# Variants of a minibinder against an IS66 family transposase

The target was an IS66 family transposase from Betaproteobacteria.

Target sequence: MVPLRRRSREFPAHLPREVVEHKPQGCDCPECGGRLRKLGEDASEMLDYVPGYFRVIRHVRPRLSCSRCAKVVQEAAPSRPIARGMAAAGLLAQVVVAKYADHTPLYRQAGIYRRAGIELDRATLASWVRESAALLQPLADAVGRYVREAQKIHTDDT

Starting binder sequence: GFFFDLIGLVESAKKSKNDIELSLDEDGTLRVKVGDEDVEVFNVPDENKDDVIKLFVYLLIYFKKKNQ

This is the structural model for those sequences.
Amino acid sequence: MVPLRRRSREFPAHLPREVVEHKPQGCDCPECGGRLRKLGEDASEMLDYVPGYFRVIRHVRPRLSCSRCAKVVQEAAPSRPIARGMAAAGLLAQVVVAKYADHTPLYRQAGIYRRAGIELDRATLASWVRESAALLQPLADAVGRYVREAQKIHTDDT
Amino acid sequence: GFFFDLIGLVESAKKSKNDIELSLDEDGTLRVKVGDEDVEVFNVPDENKDDVIKLFVYLLIYFKKKNQ
């Protein structure tokens, strides 16, 4: 069993990887118009879940340099549901649905994931639930306005 | 009650055969559609809008699979 406390290259190697490449949109240096060439790349990994298994999303960000002026160009890292967090949206959704729709408490979820080879302690799962709720709060607020507007139509004589 | 309320909305829409859809307009406005009604979603920083969409879409997908 591989510990999950280490960074991206430490997720178990047997998990399937989906590679997402983030390249700058043009072939030309934005400073001087010179040709861009690849210097290297930065990569980071996030843990995700699809029904029935874990997967790893490997975000790759090539670093390019201009052959004329040496300017370095690199696309920004993609946003994460939890800032600097390792969990992608599918895994967060799995934890929330299991807890609230399937009534599977987080300590039991931790055991299920451990048997699948992924160590996620209860405190981590709890923080993901709190952060997921925070991320979705504006959606819940919008839905609440919709419900109140519908009720006004039906209660005009009160 | 936050997630219970949200899950309750999904269940209600499913029973009434109304779809719940999120959309992001060209001007950056995030909307939730329930049946024929659109509601604007306020107070989401631009950088978080894609994450809100992704997370909610996965919630819908997983909820449907659990209830089939």

All structures and binding effects were model predictions, and experiments might show something different.

1. With leucine 6 changed to glycine in the binder's first helix, predicted recognition of the target deteriorated sharply. Leu6 had only grazed target Leu136, and the variant could not be placed reliably. So little contact hardly explained the loss; glycine may instead have destabilized the helix. The starting sequence remained the working design.

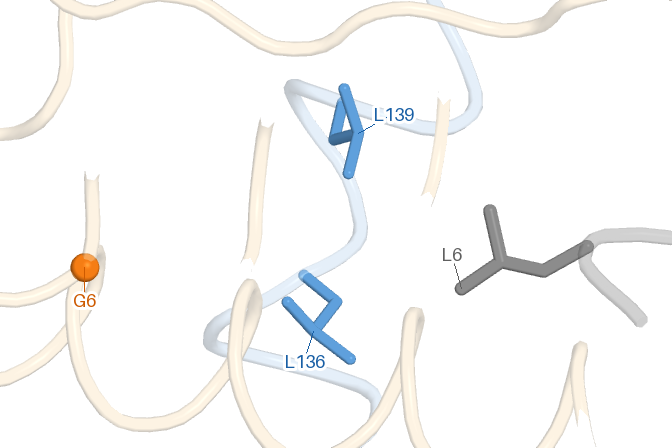
Leucine 6 (gray) to glycine (orange), overlaid on the earlier pose, with target Leu136 and Leu139 (blue). The close-ups each come from a single predicted structure, whose polar contacts are dashed; a bond that most other predictions lack is treated as absent in the text.

2. The predicted effect of changing phenylalanine 3 to leucine and valine 52 to isoleucine was positive. In the first helix, Leu3 kept target Ala133 but gave up Val96, Tyr100 and Ser132. In the second, the longer Ile52 reached target Leu139 as well as Leu135. Binder Leu6, Leu22 and Leu59 also gained contacts with target leucines, suggesting a closer hydrophobic fit. Both edits entered the working design.

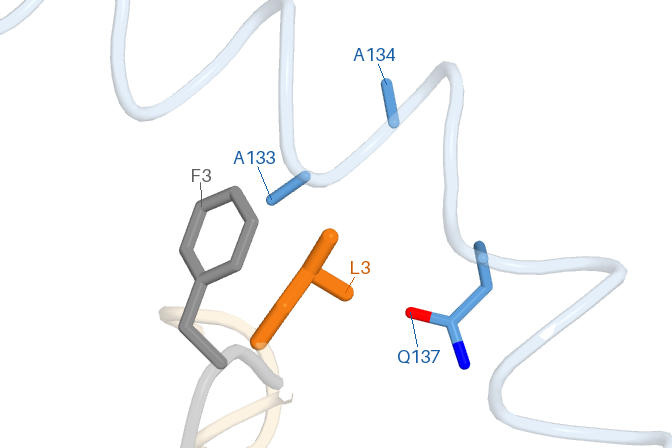
Phenylalanine 3 to leucine, with the old binder overlaid on the new pose, beside target Ala133, Ala134 and Gln137.

3. The binder with asparagine 48 changed to aspartate was expected to bind far less avidly than the working design. Asn48, in the second helix, had rested against target Leu135, whereas the variant found no dependable binding position. The two side chains are similar in size, so a negative charge beside that leucine was a plausible cause.

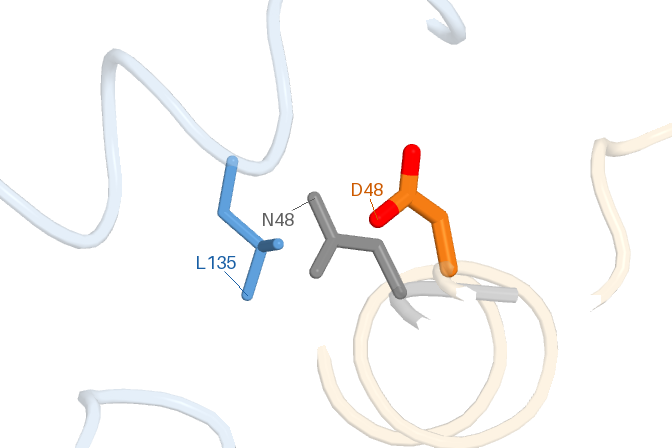
Asparagine 48 to aspartate, with target Leu135.

4. When valine 39 was changed to tryptophan and tyrosine 62 to lysine, modelled recognition deteriorated greatly. On the third strand, Trp39 lost target Ala142 and scarcely met Tyr146. In the second helix, Lys62 hydrogen-bonded to target Gln94 but lacked the tyrosine's bonds to the Tyr49 and Gly90 backbone and its packing against Pro51 and Ala93. Either the added bulk or the lost ring could have been responsible.

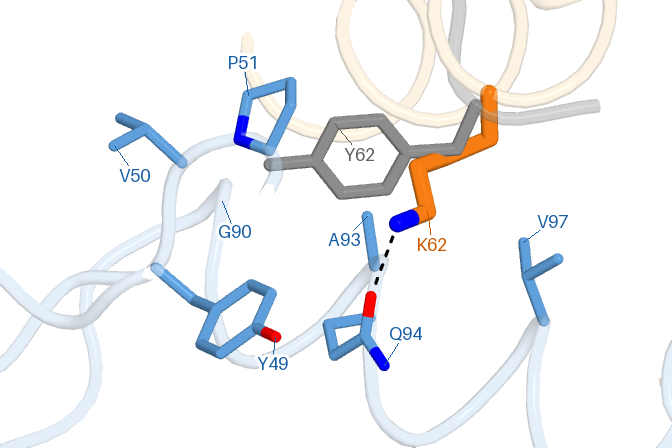
Tyrosine 62 to lysine, with target Tyr49, Pro51, Gly90, Gln94 and Val97.

5. The computed effect of changing phenylalanine 2 to tyrosine and tyrosine 58 to aspartate was strongly negative. Tyr2, in the first helix, gained contact with target Gln137. In the second helix, Asp58 only skimmed target Ala89 and Gly90, which the ring had covered. A short, charged side chain probably suited that surface poorly, although the edits were not separated.

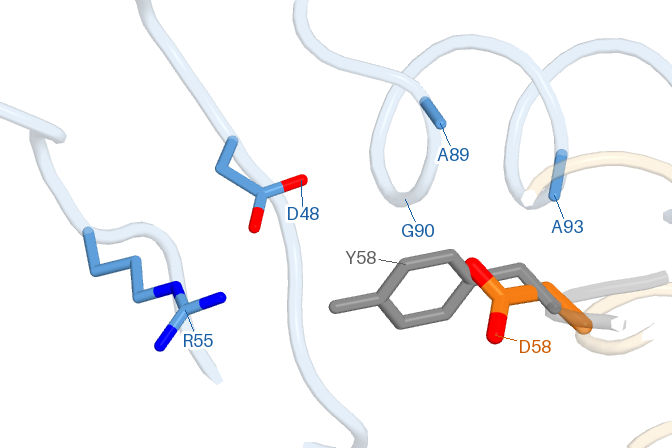
Tyrosine 58 to aspartate, with target Asp48, Arg55, Ala89, Gly90 and Ala93.

6. A variant combining glutamate 47 to glutamine with aspartate 51 to leucine was predicted to bind much less avidly than the working design. Near the start of the second helix, Glu47 had merely brushed target Ser79, while Asp51 had hydrogen-bonded to it and lain against Arg80 and Pro81. No reliable complex emerged, perhaps because a leucine side chain cannot form that bond.

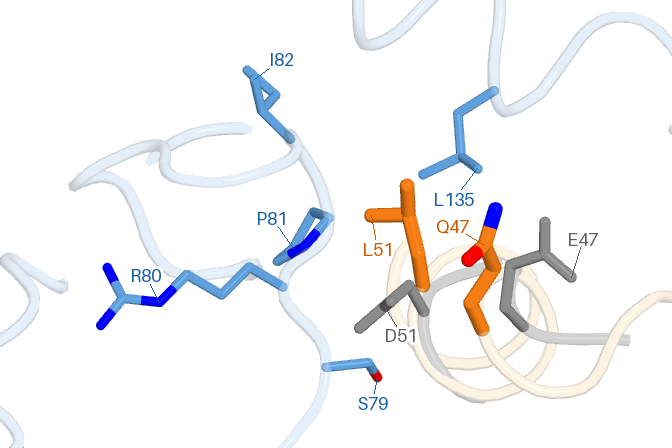
Aspartate 51 to leucine and glutamate 47 to glutamine, overlaid on the earlier pose, with target Ser79, Arg80 and Pro81.

7. With leucine 22 changed to tyrosine and valine 34 to leucine, predicted recognition fell steeply. On the first strand, Tyr22 lost the leucine's contact with target Leu139; on the second, Leu34 still met Tyr146. Binder Val39, Glu40 and Val41 also lost contacts, suggesting that the larger side chains displaced the edge of the sheet.

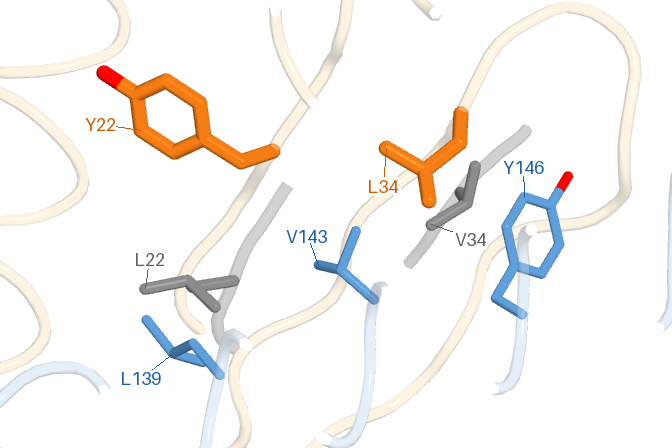
Valine 34 to leucine and leucine 22 to tyrosine, with target Leu139, Val143 and Tyr146.

8. The effect of changing leucine 6 to lysine and asparagine 18 to isoleucine on modelled binding was severely negative. Leu6 by now sat against target Leu136 and Ala140, while Asn18, in a binder loop, had no lasting contact. The variant's placement was uncertain, possibly because lysine brought a charge into a nonpolar patch.

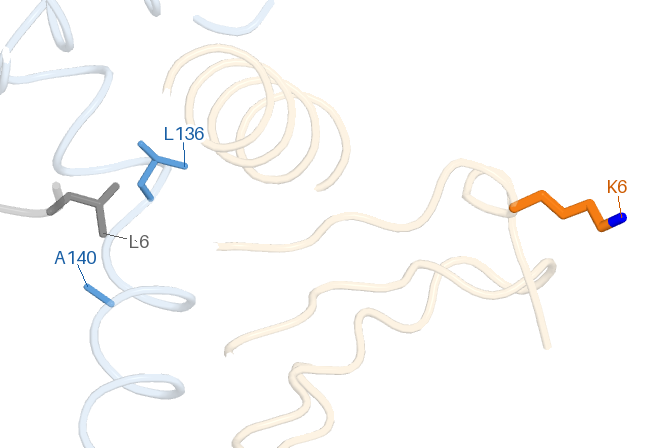
Leucine 6 to lysine, overlaid on the earlier pose, with target Leu136 and Ala140.

9. The binder with alanine 13 changed to isoleucine and glutamate 37 to lysine was expected to bind about as avidly as the working design. Position 13, in the first helix, stayed clear of the target. Position 37, on the third strand, touched target Tyr146 with either charge, suggesting that charge mattered little there. Neither edit was kept.

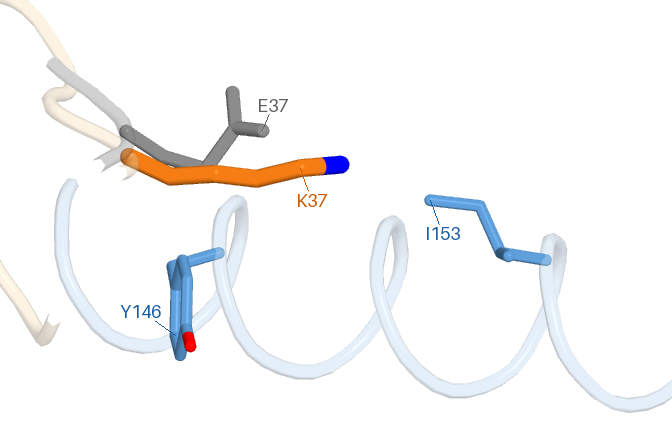
Glutamate 37 to lysine, with target Tyr146 and Ile153.

10. When leucine 9 was changed to phenylalanine and aspartate 51 to histidine, predicted recognition improved. In the first helix, Phe9 exchanged target Ala140 for Val143, Tyr146 and Val147, a hydrophobic patch suited to a ring. His51 preserved hydrogen bonding to target Ser79, bonded to its backbone too, and reached Leu135. Either edit may have contributed, and both joined the working design.

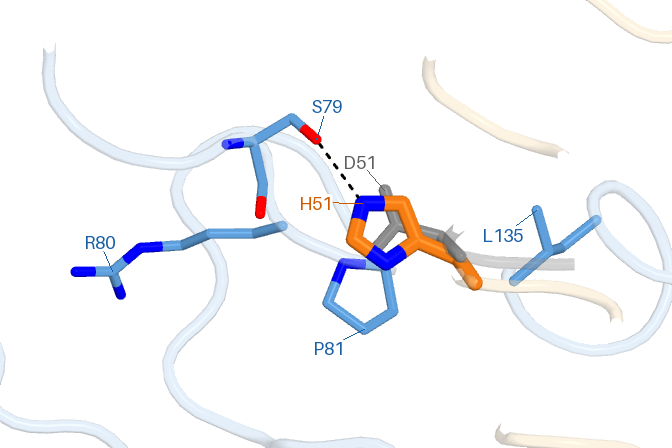
Aspartate 51 to histidine, with target Ser79, Arg80, Pro81 and Leu135.

11. The computed effect of changing phenylalanine 42 to proline and tyrosine 62 to phenylalanine was roughly neutral. Pro42, in a binder loop, gave up contact with target Arg145. Phe62 lost the hydrogen bonds to the target backbone but still lay against Pro51, Ala93, Gln94 and Val97, so the ring appeared more important than its hydroxyl. The working design was unchanged.

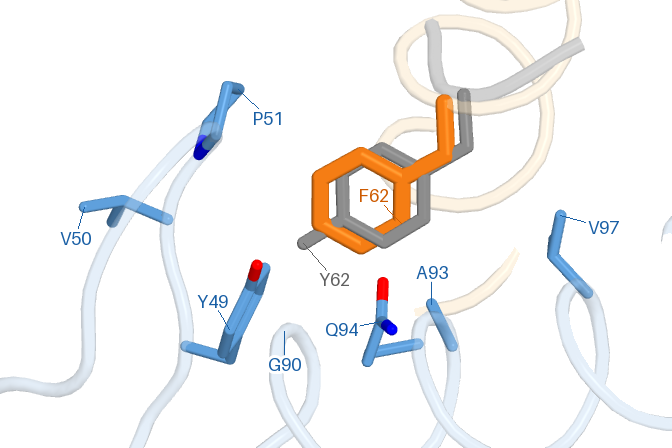
Tyrosine 62 to phenylalanine, with target Tyr49, Pro51, Ala93, Gln94 and Val97.

12. A variant combining isoleucine 52 to lysine with tyrosine 62 to arginine was predicted to bind far less avidly than the working design. Ile52 had touched target Leu135, and Tyr62 had covered the surface around target Pro51 and Val97. Both edits put positive charges at largely nonpolar sites, which may explain why no trustworthy arrangement was found.

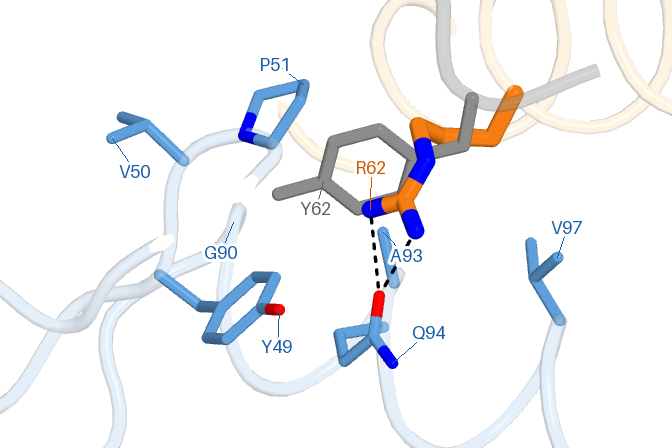
Tyrosine 62 to arginine, with target Tyr49, Pro51, Gln94 and Val97.

13. With leucine 55 changed to methionine in the second helix, modelled recognition improved greatly. Met55 retained target Leu92, Ala93 and Leu136 and added Ala89, probably because its longer, flexible side chain fitted this hydrophobic surface better. Binder Phe2, Ile7 and Lys54 gained contacts too, although Val32 and Phe56 lost target Leu139. The edit was carried into the working design.

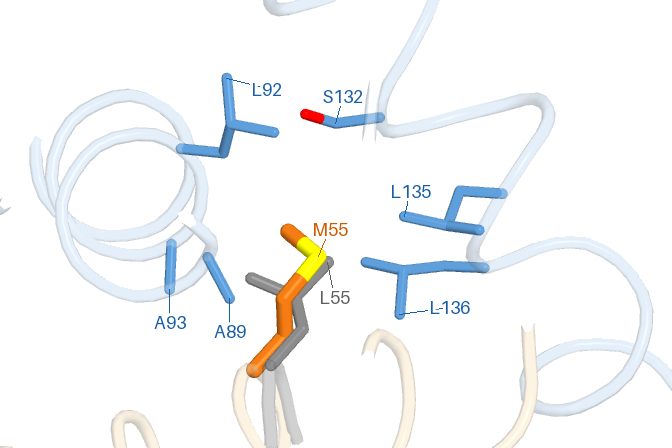
Leucine 55 to methionine, with target Ala89, Leu92, Ala93 and Leu136.

14. The predicted effect of changing leucine 6 to isoleucine and phenylalanine 42 to methionine was negative. Ile6 kept target Leu136, Leu139 and Ala140 but no longer reached Val143, while Met42 maintained the contact with target Arg145. This pointed tentatively to isoleucine's shape, which branches closer to the backbone.

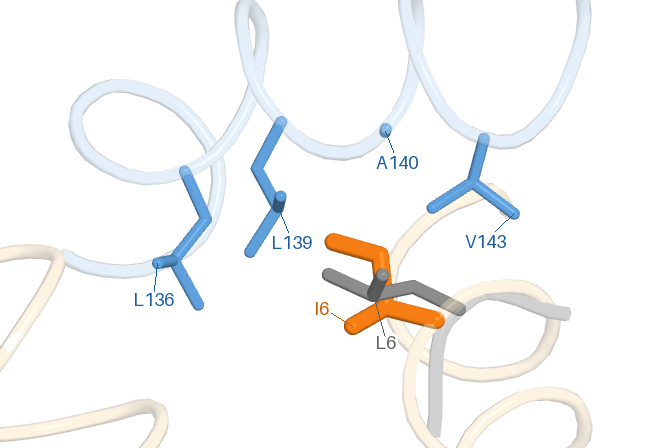
Leucine 6 to isoleucine, with target Leu136, Leu139, Ala140 and Val143.

15. The binder with valine 41 changed to glutamate and tyrosine 58 to tryptophan was expected to bind less avidly than the working design. In the loop after the third strand, Glu41 traded packing against target Pro138, Leu139 and Ala142 for a backbone hydrogen bond to Arg145. Trp58 covered much the same surface as the tyrosine but lost its hydrogen bond to target Gln94. Either loss could have mattered.

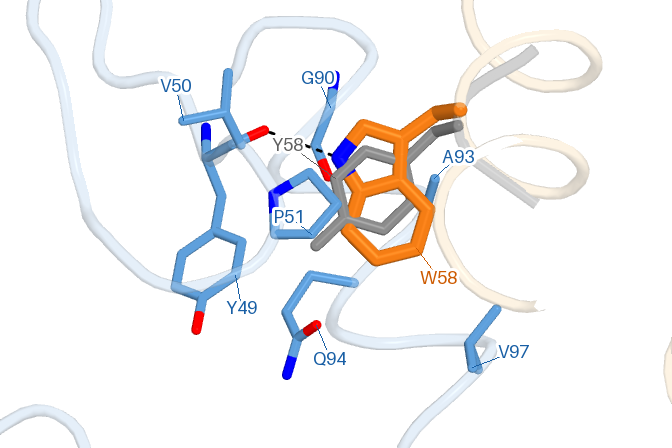
Tyrosine 58 to tryptophan, with target Tyr49, Pro51, Gly90, Gln94 and Val97.

16. When glutamate 37 and valine 41 were each changed to lysine, predicted recognition continued essentially unaltered. Lys37 left target Tyr146, and Lys41 made the same trade as Glu41 had. The valine's packing therefore seemed replaceable, suggesting that the previous variant suffered from its negative charge or its tryptophan. Neither lysine was retained.

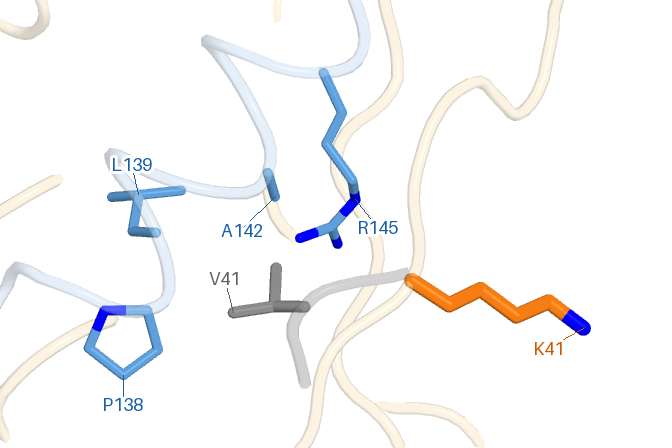
Valine 41 to lysine, with target Pro138, Leu139, Ala142 and Arg145.

17. The effect of changing methionine 55 to glycine on computed binding was negative. Gly55 lost target Leu92 and Leu136 and hardly reached Ala89 and Ala93, while binder His51, Ile52 and Lys54 also shed contacts. Removing the side chain probably left a gap and may have loosened the helix.

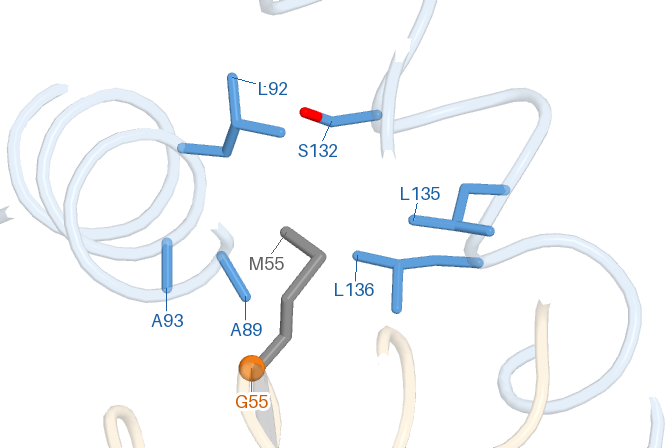
Methionine 55 to glycine, with target Ala89, Leu92, Ala93 and Leu136.

18. A variant combining glutamate 37 to phenylalanine with phenylalanine 42 to leucine was predicted to bind about as avidly as the working design. Phe37 met target Tyr146 as glutamate had, and Leu42 only grazed target Pro138 and Arg145. Both positions again appeared tolerant, and the edits were not kept.

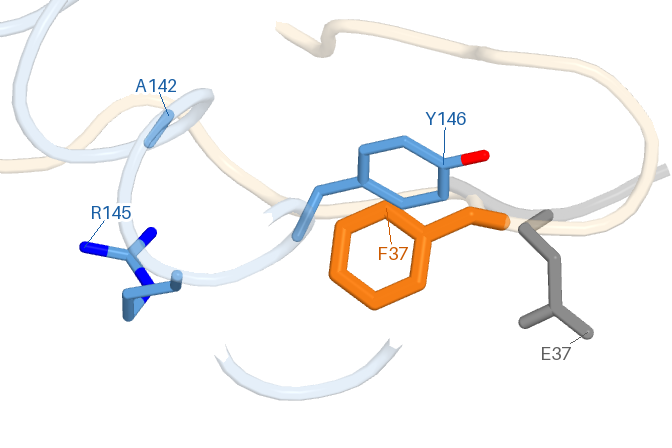
Glutamate 37 to phenylalanine, with target Ala142, Arg145 and Tyr146.

19. With methionine 55 changed to leucine and tyrosine 58 to lysine, modelled recognition deteriorated sharply. Leu55 lost target Ala89, reversing an edit that had helped greatly on its own. Of the tyrosine's broad contacts, Lys58 kept only target Gly90, and it placed a positive charge near target Arg55, which probably added to the loss.

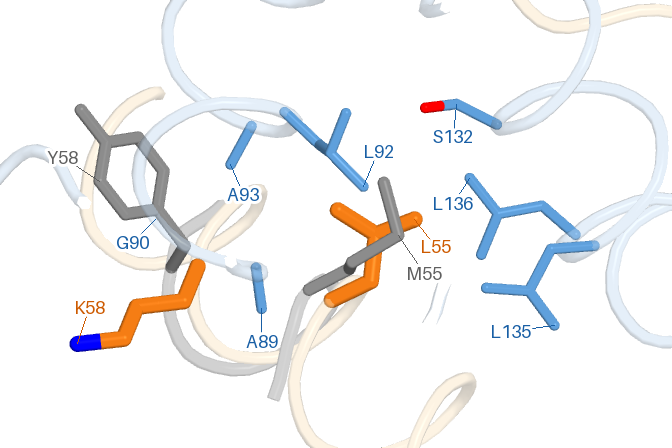
Methionine 55 to leucine and tyrosine 58 to lysine, with target Ala89, Gly90, Leu92 and Leu136.

Variant 13 was the best design overall, with a confidently modelled interface and far better predicted binding than the start. It carried phenylalanine 3 to leucine, leucine 9 to phenylalanine, aspartate 51 to histidine, valine 52 to isoleucine and leucine 55 to methionine.

Final binder sequence: GFLFDLIGFVESAKKSKNDIELSLDEDGTLRVKVGDEDVEVFNVPDENKDHIIKMFVYLLIYFKKKNQ

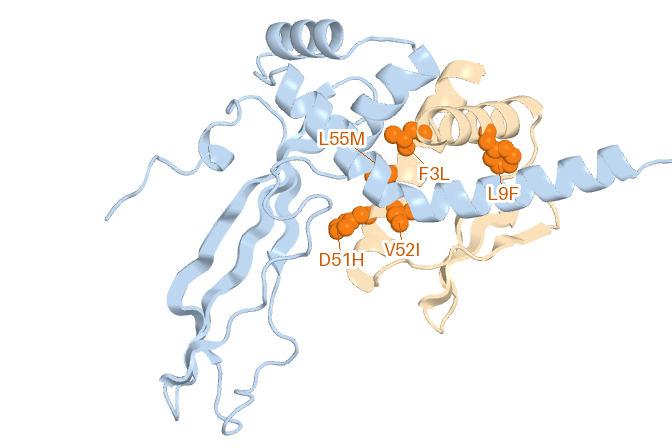
The final complex, with the target pale blue, the binder pale orange and side chains that differ from the start as orange spheres.

The predictions favored a binder whose two helices laid well-fitting hydrophobic side chains on the target's helical surface. The clearest preference was for methionine at binder position 55, against target Ala89, Leu92, Ala93 and Leu136. Leucine was favored at position 6, facing target Leu136 to Val143, as were aromatic rings at 58 and 62, near target Pro51 and Val97. Binder Leu3, Phe9 and Ile52 belonged to improved variants, although only as parts of paired edits. At the start of the second helix, the predictions favored neutral asparagine at 48 and a side chain at 51, such as histidine, able to hydrogen-bond to target Ser79.

Binder positions 37 and 42 tolerated varied chemistry, and 41 accepted lysine. The predictions disfavored glycine at 6 or 55 and aspartate at 48. On the less direct evidence of paired edits, they also disfavored charges at 6, 52, 58 and 62, and added bulk at strand positions 22, 34 and 39.